Mutations in a minibinder against a bacterial PIN domain-containing protein

Target sequence: MGFVVVYDANVLYGNTLRDLLIRMAMTGRLQAKWTNRILDEMQRNLAANRPDIPEEKLGKLRILMNSAVRDCLVEGYEPLVEGLKLPDADDRHVLAAAIKARAQIIVTSNLRDFPPEHLASWDIEARSPDDFVLDQIDLDGRVVWACVQQIADSRISPPEIVDDVLDALEKVGLVESVAALRAG

Starting binder: MTKEEIKEEIKKINEEIEDVLLSLTVFLFNIPLSELSEEEKEENDKEFDFYLEKFVKLRKIYWKLLDE

Predicted starting complex, target first:
């Protein structure tokens, strides 16, 4: 399974979507990649939106993610950044990481920041989290369903069922994926 | 180890990993930290650290088994 994907920081901001994407990577059916800079952006977002979480615990979340996914950290991409062209220069590090990792897909909520004309020469596509998860459901919906069940099982204060997890995913934009999971 | 024994160990390790992940998510996100005493926050941190260390070790064992 040589399928390599880079997760942009914005798909890692929300607790439920992050949990799904990490569990999907843990199955070994894809090779998820990120960078310390992507994790820095994730951590800054969480610190701003969840000031009740101590910075120490946010650091432990990074350790958890880096331990969950084998070979996830991309390094040495920085020299590529200045030669890349994107609408927002601050997104170039994500594309550089994808090139360095030989990734096929960047999973991002901000597709407009990764126009196809800037990615096509690298054979890289940007995909929304909904499109990406839907593709994985089409390949093997039972694997994705098991990930959703694991998330539900982990929620005990308060307890949640699968439908609660699906509602949370739909709220953050996984509309087609949730519809597909509910139909199966 | 035989291939059958390796497959059984992978299954056992995966089950233990799932149990540890359950505990980690409880200690990280399911407890309303603002409602805890200082002592309860310290105990929460110690429990999280314990399960995180266990998780890291289990993942390394899992990957080693997959390579066999």
């Amino acid at each position: 399974m040589g399928f390599v994907v880079v997760y942009d920081a914005n798909v890692l901001y929300g607790n439920t979507l992050r949990d799904l994407l990490i569990r999907m990577a843990m199955t070994g059916r894809l090779q998820a990649k990120w960078t310390n800079r992507i994790l820095d952006e994730m951590q800054r977002n969480l610190a701003a939106n969840r000031p009740d979480i101590p910075e120490e615990k946010l650091g432990k979340l990074r350790i958890l993610m880096n331990s969950a996914v084998r070979d996830c950290l991309v390094e040495g991409y920085e020299p590529l950044v200045e030669g890349l062209k994107l609408p927002d220069a601050d997104d170039r590090h994500v594309l550089a990481a994808a090139i360095k990792a030989r990734a096929q897909i960047i999973v991002t909520s901000n597709l407009r920041d990764f126009p196809p004309e800037h990615l096509a020469s690298w054979d890289i596509e940007a995909r929304s989290p909904d499109d990406f998860v839907l593709d994985q459901i089409d390949l093997d919906g039972r694997v994705v369903w098991a990930c959703v069940q694991q998330i539900a099982d982990s929620r005990i204060s308060p307890p949640e069922i699968v439908d609660d997890v699906l509602d949370a995913l739909e709220k953050v934009g996984l509309v087609e994926s949730v519809a597909a999971l509910r139909a199966g | 180890m035989t291939k059958e024994e390796i497959k059984e160990e992978i299954k056992k390790i995966n089950e233990e990993i799932e149990d540890v992940l359950l505990s980690l998510t409880v200690f990280l996100f399911n407890i309303p930290l603002s409602e805890l005493s200082e002592e309860e926050k310290e105990e929460n941190d110690k429990e999280f650290d314990f399960y995180l260390e266990k998780f890291v070790k289990l993942r390394k064992i899992y990957w080693k088994l997959l390579d066999e």

All structures and outcomes here are computed, and every statement about binding rests on a prediction of the interface, not a measurement.

Round 1 changes binder phenylalanine 29 to aspartate and aspartate 45 to glutamate, leaving predicted binding about the same. Phe29 lies against target Ile53 and Leu61, whereas Asp29 only grazes target Lys57. Position 45 moves its salt bridge from target Lys57 to Lys60 and escapes the like charge of target Glu56, while binder Asn44 loses its hydrogen bond to Lys57. Gains and losses may cancel, and the starting design remains the current lead.

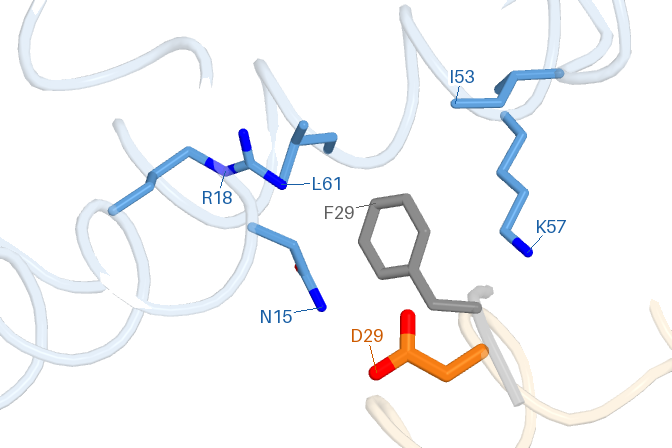
Phenylalanine 29 to aspartate near target Ile53, Lys57 and Leu61, with the old side chain gray, the new one orange and target residues blue. Dashes in these pictures mark polar contacts in a single prediction; a bond that most other predictions lack is treated as absent in the text.

Round 2, phenylalanine 55 to leucine with aspartate 67 to glutamate, is predicted to impair binding severely. Phe55, in the binder's second helix, covers target Met26, Leu64, Ser67 and Ala68, and Asp67 pairs with target Arg70. The model cannot place the variant reliably. Leucine may be too small for this mostly nonpolar patch, but neither mutation is isolated.

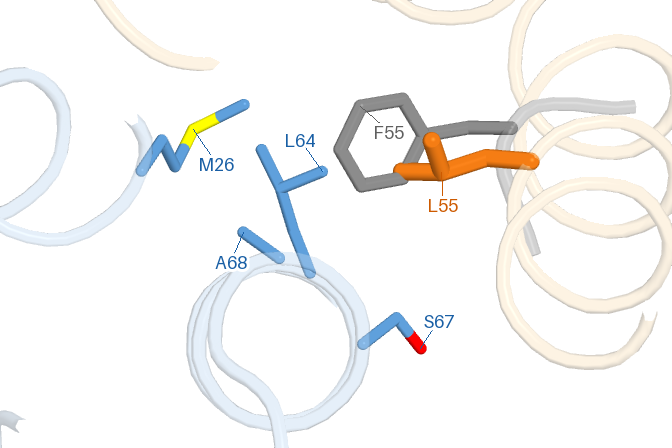
Phenylalanine 55 to leucine, with target Met26, Leu64, Ser67 and Ala68.

In round 3, asparagine 30 to phenylalanine makes little difference to predicted binding. Asn30, in the binder's first helix, hydrogen-bonds to the target loop at Ile156 and Ser157. The ring instead rests on target Arg155, perhaps offsetting the lost bonds. The mutation is not kept.

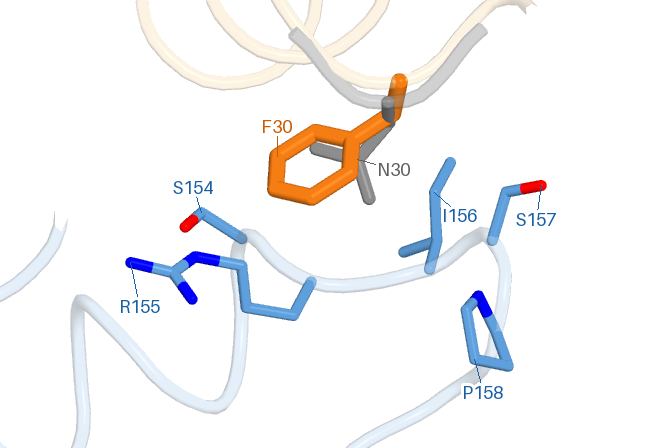
Asparagine 30 to phenylalanine, beside target residues Ser154 to Pro158.

With arginine 59 to glutamate in round 4, the binder is far less likely to bind, by the model. Arg59 donates a hydrogen bond to the backbone of target Ala68. The variant has no dependable pose, but a shorter, negatively charged side chain probably cannot replace that bond.

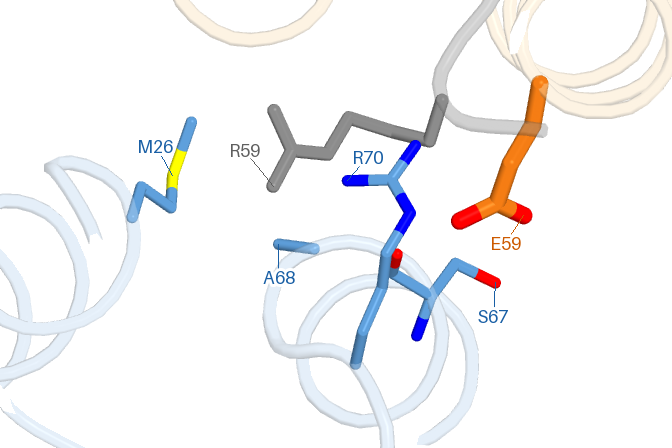
Arginine 59 to glutamate, with target Met26, Ser67, Ala68 and Arg70.

Round 5 combines aspartate 45 to lysine with phenylalanine 55 to leucine and is predicted to weaken binding greatly. The new contacts are uncertain. Lysine puts a positive charge where Asp45 pairs with target Lys57, and leucine again removes the ring from the target's Met26 patch. Either could contribute.

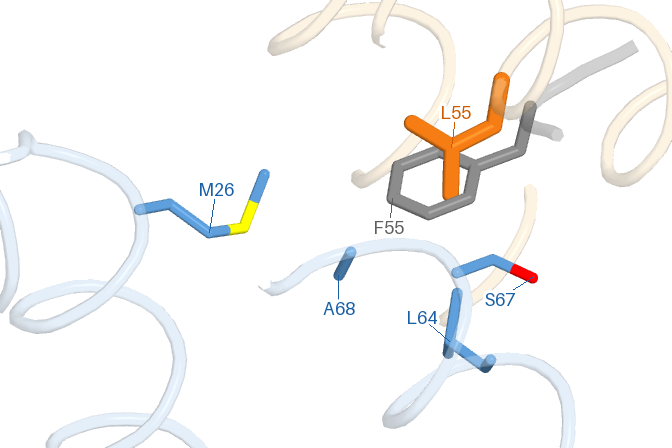
Phenylalanine 55 to leucine, facing target Met26, Leu64, Ser67 and Ala68.

Tryptophan 63 to valine, in round 6, is predicted to impair binding sharply. Trp63, late in the second helix, spreads across target Ser67, Val69 and Arg70. No trustworthy complex emerges for valine, which is presumably too small to cover that surface.

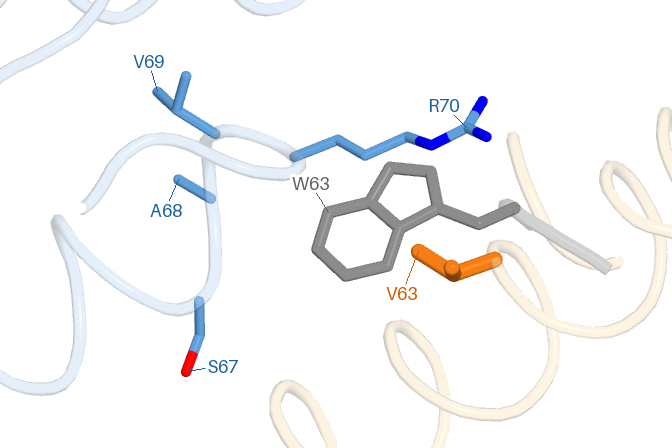
Tryptophan 63 to valine, beside target residues Ser67 to Arg70.

Round 7 changes phenylalanine 29 to glycine and leucine 52 to glutamate, and the pair is predicted to weaken binding. Leu52 sits against target Lys60, Ile63 and Leu64. With the pose unresolved, plausible causes include a charge on this largely hydrophobic surface and a glycine that removes the Phe29 ring and may loosen the first helix.

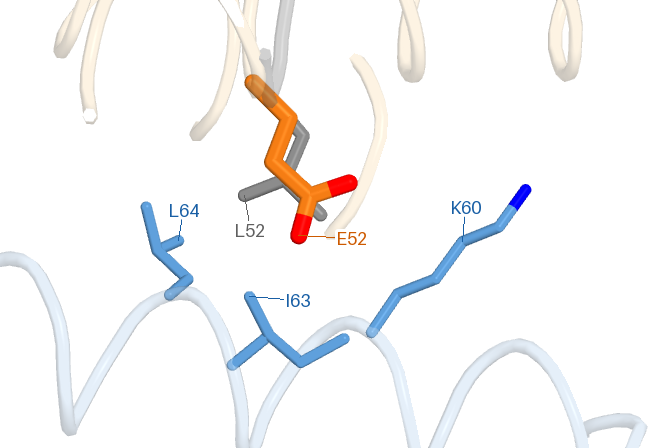
Leucine 52 to glutamate, with target Lys60, Ile63 and Leu64.

In round 8, phenylalanine 55 to isoleucine and arginine 59 to glutamine make the binder much less likely to bind, by the model. Both original residues touch target Ala68, and both replacements are smaller. They may fall short of it, though the model offers no reliable arrangement to check. The starting design is still the current lead.

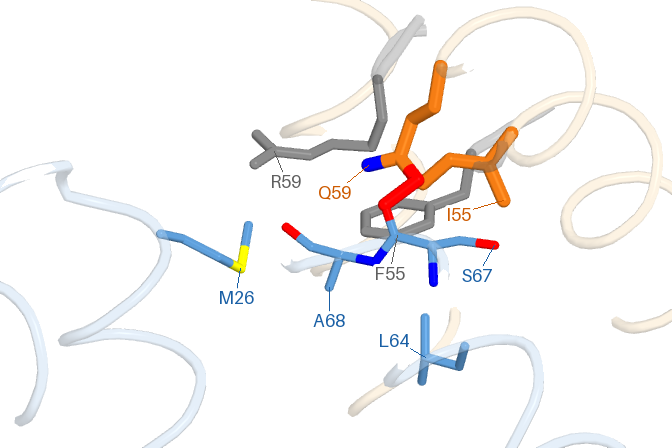
Phenylalanine 55 to isoleucine and arginine 59 to glutamine, with target Met26, Leu64, Ser67 and Ala68.

Round 9, valine 26 to tyrosine, is predicted to improve binding. Both side chains lean from the first helix onto target Ile156, and the larger ring may cover it more fully. The gain comes even though binder Phe29 loses touch with target Ile53. This variant becomes the current lead.

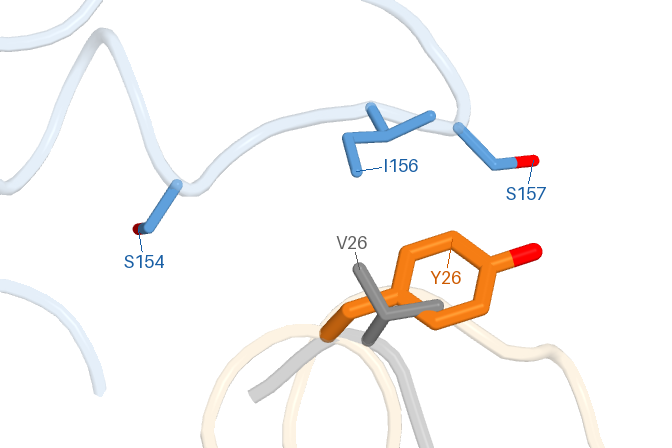
Valine 26 to tyrosine, with target Ser154, Ile156 and Ser157.

Asparagine 30 to glutamine is predicted to strengthen binding in round 10. In the current lead, Asn30 hydrogen-bonds to the backbone of target Ser154 and Ile156 and touches Arg155. Gln30 keeps those bonds and also reaches the Ser157 backbone, probably through its extra length. Binder Glu18 regains a hydrogen bond to target Gln150, and Gln30 is carried forward.

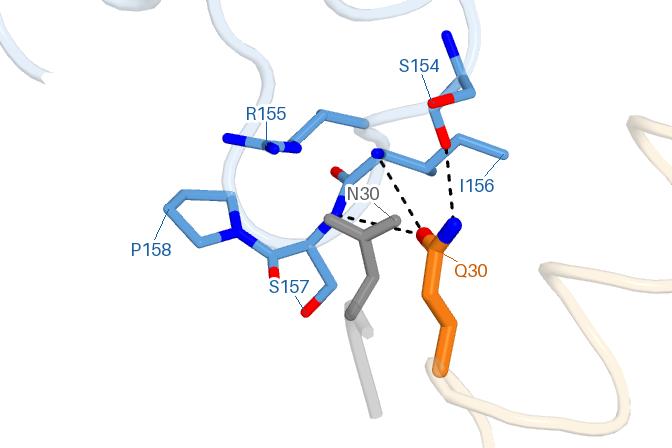
Asparagine 30 to glutamine, beside target residues Ser154 to Pro158.

Round 11 pairs phenylalanine 48 to tyrosine with aspartate 67 to serine and is predicted to impair binding markedly. Tyr48 stays against target Lys60 and adds a hydrogen bond to its backbone. Ser67, however, cannot keep the salt bridge to target Arg70, and binder Asp45 loses the one it now makes with Lys60. The lost charge pairs may outweigh the new bond.

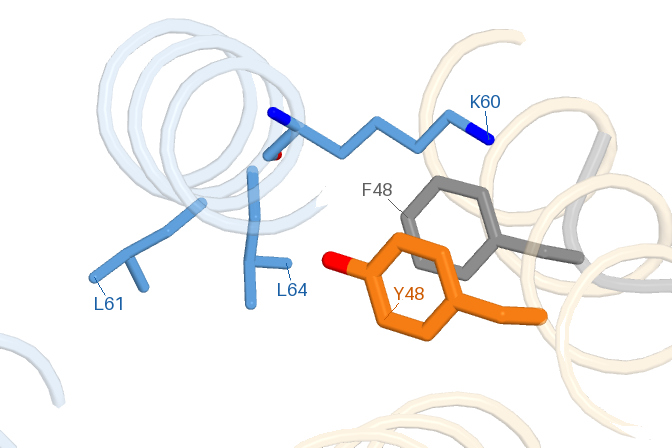
Phenylalanine 48 to tyrosine, with target Lys60, Leu61 and Leu64.

For round 12, phenylalanine 55 to asparagine with aspartate 67 to glutamate, predicted binding weakens greatly. Asn55 trades the ring's broad packing for a hydrogen bond to target Ser67, and Glu67, despite its charge, finds no lasting partner. The binder shifts, gaining some contacts but losing others to target Lys57, Val69 and Ile156. The two mutations cannot be separated.

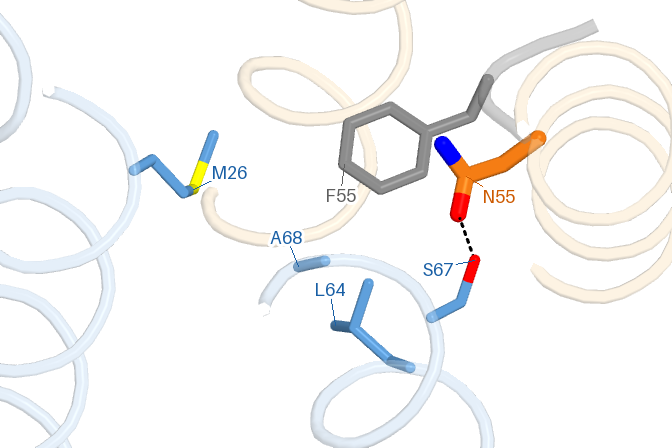
Phenylalanine 55 to asparagine, with target Met26, Leu64, Ser67 and Ala68.

Round 13 introduces leucine 28 to isoleucine and leucine 52 to alanine, which leave the binder far less likely to bind, by the model. Leu28, in the first helix, fits against target Lys57, Lys60 and Leu61, and Leu52 against Ile63 and Leu64. Both replacements merely brush Leu64. Contacts gained elsewhere apparently cannot make up for the poorer fit along this target helix.

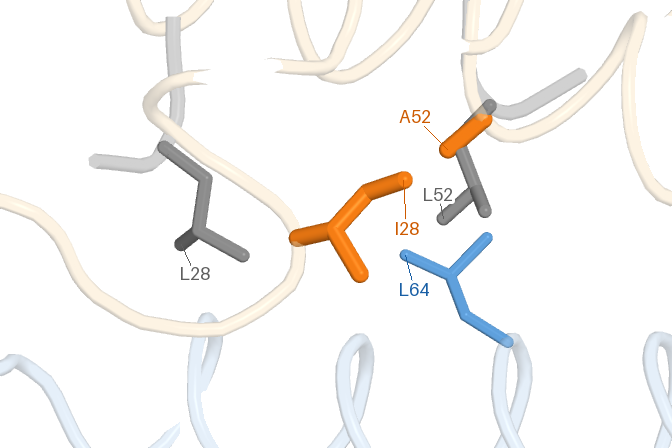
Leucine 28 to isoleucine and leucine 52 to alanine near target Leu64, with the old binder overlaid on the new pose.

In round 14, leucine 21 to glutamine is predicted to weaken binding. Leu21 reaches from the first helix to target Met26 and Leu64, while Gln21 retains only Met26. A polar amide seems ill suited to these hydrophobic neighbors, and the round 10 design remains the current lead.

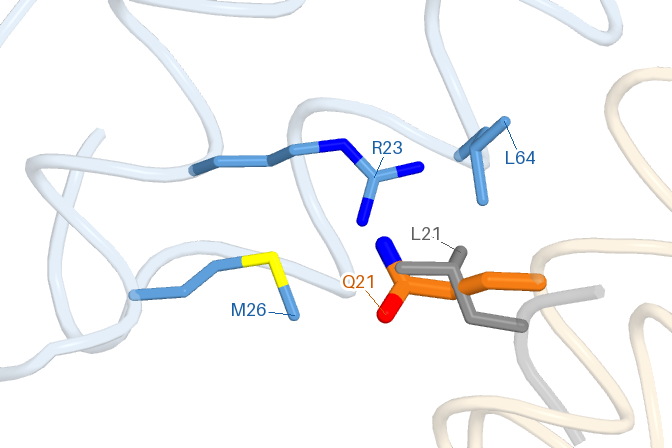
Leucine 21 to glutamine, with target Arg23, Met26 and Leu64.

Leucine 33 to tyrosine and phenylalanine 48 to leucine, in round 15, together are predicted to improve binding. Tyr33, in the binder's loop, keeps leucine's contacts with target Pro54 and Lys57, and Leu48 touches Lys57 as well as Lys60. Binder Leu52 gains contact with target Lys60, and Arg59 and Trp63 with target Ser67, although the Asp45 salt bridge to Lys60 disappears. Closer overall packing may be responsible. Both mutations enter the current lead.

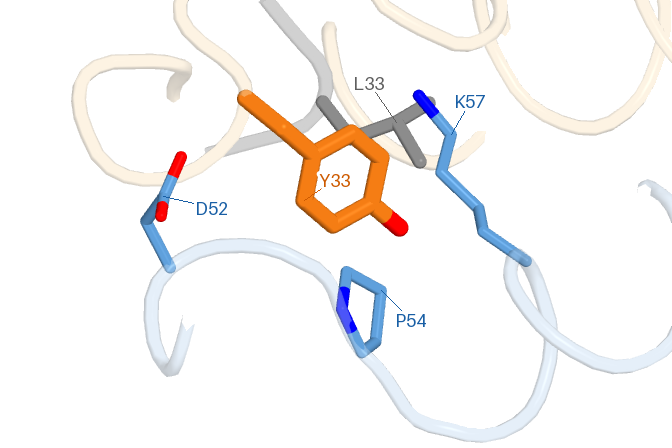
Leucine 33 to tyrosine, with target Asp52, Pro54 and Lys57.

Round 16 changes leucine 22 to asparagine and serine 34 to aspartate, making the binder more likely to bind, by the model. Asn22 keeps contact with target Ser154 but gives up Ile156. Asp34, in the loop, presses on the like-charged target Asp52, which serine hardly reaches, and binder Glu18 comes near target Asp153. These contacts do not explain the gain. Both mutations are kept.

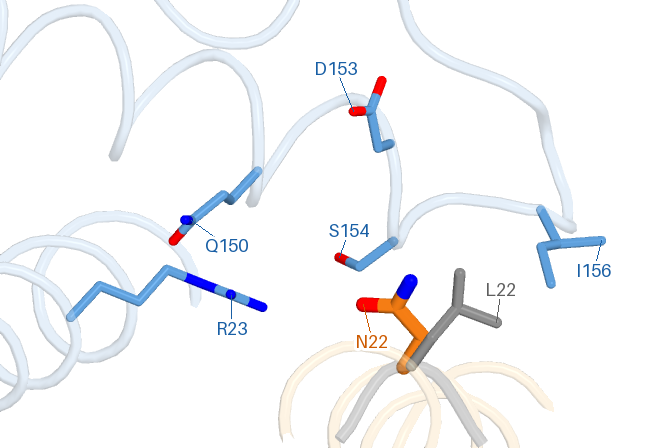
Leucine 22 to asparagine, with target Arg23, Gln150, Asp153, Ser154 and Ile156.

Valine 56 to isoleucine leaves predicted binding essentially unchanged in round 17. Either side chain only skims target Ile63 and Ser67 from the second helix, so the extra carbon probably adds little. Binder Arg59 loses its contact with Ser67, and the current lead stands.

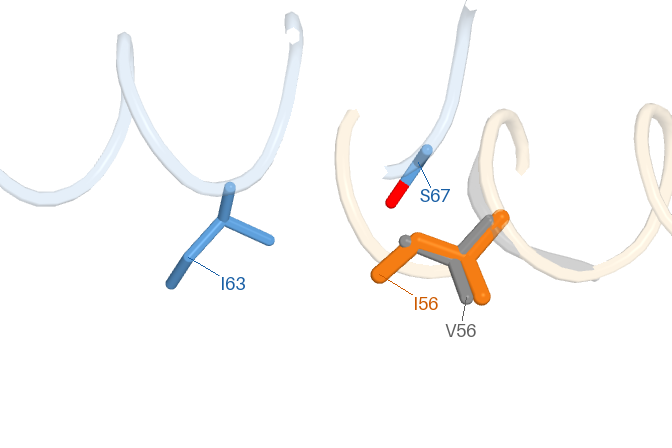
Valine 56 to isoleucine, with target Ile63 and Ser67.

Round 18, threonine 25 to isoleucine with asparagine 44 to histidine, has no clear effect on predicted binding. Thr25 grazes target Ser154, and Ile25 adds only faint contact with Asp19 and Arg23. His44 rests on target Lys57 in place of the Asn44 hydrogen bond, and binder Asp34 no longer has a like charge nearby. Neither mutation is kept.

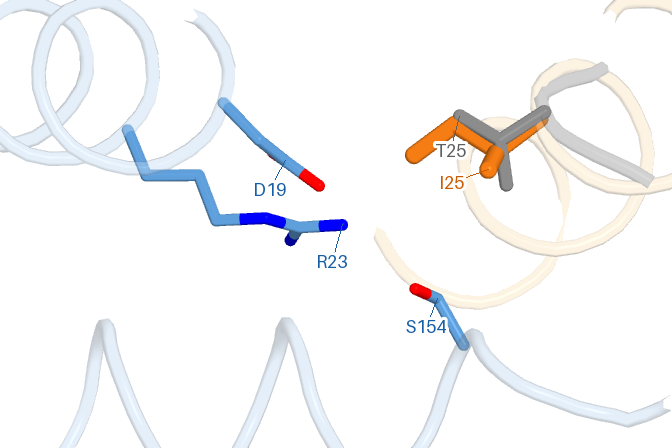
Threonine 25 to isoleucine, with target Asp19, Arg23 and Ser154.

The best design is that of round 16, carrying Asn22, Tyr26, Gln30, Tyr33, Asp34 and Leu48. It is confidently modelled and predicted to bind far more strongly than the start.

Final binder: MTKEEIKEEIKKINEEIEDVLNSLTYFLFQIPYDELSEEEKEENDKELDFYLEKFVKLRKIYWKLLDE

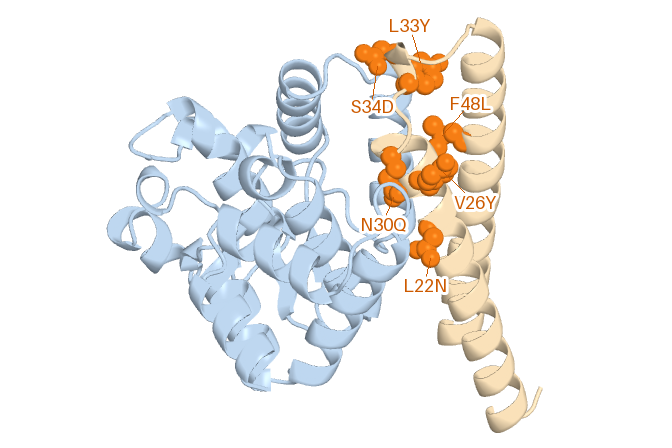
The final complex, with the target pale blue, the binder pale orange and side chains that differ from the start as orange spheres.

The predictions favor large hydrophobic side chains over the target surface formed by Met26 and the helix from Lys57 to Ala68. Single mutations support binder Leu21 there, with the long hydrogen-bond donor Arg59 at target Ala68 and the broad ring of Trp63 over target Val69 and Arg70. Binder Phe55, Leu28, Leu52 and the salt-bridging Asp67 also appear worth keeping, though they are only ever changed in pairs.

At the target loop around Ile156, the model prefers tyrosine at binder position 26 and glutamine at 30, whose amide reaches along the backbone. Tyr33 with Leu48 around target Lys57, and Asn22 with Asp34, are favored as pairs, while binder positions 25, 29, 44, 45 and 56 seem more tolerant. The predictions argue against shrinking the aromatic residues at 55 and 63, reversing the charge at 59, or putting polar groups on the hydrophobic patch, even in exchange for a new hydrogen bond.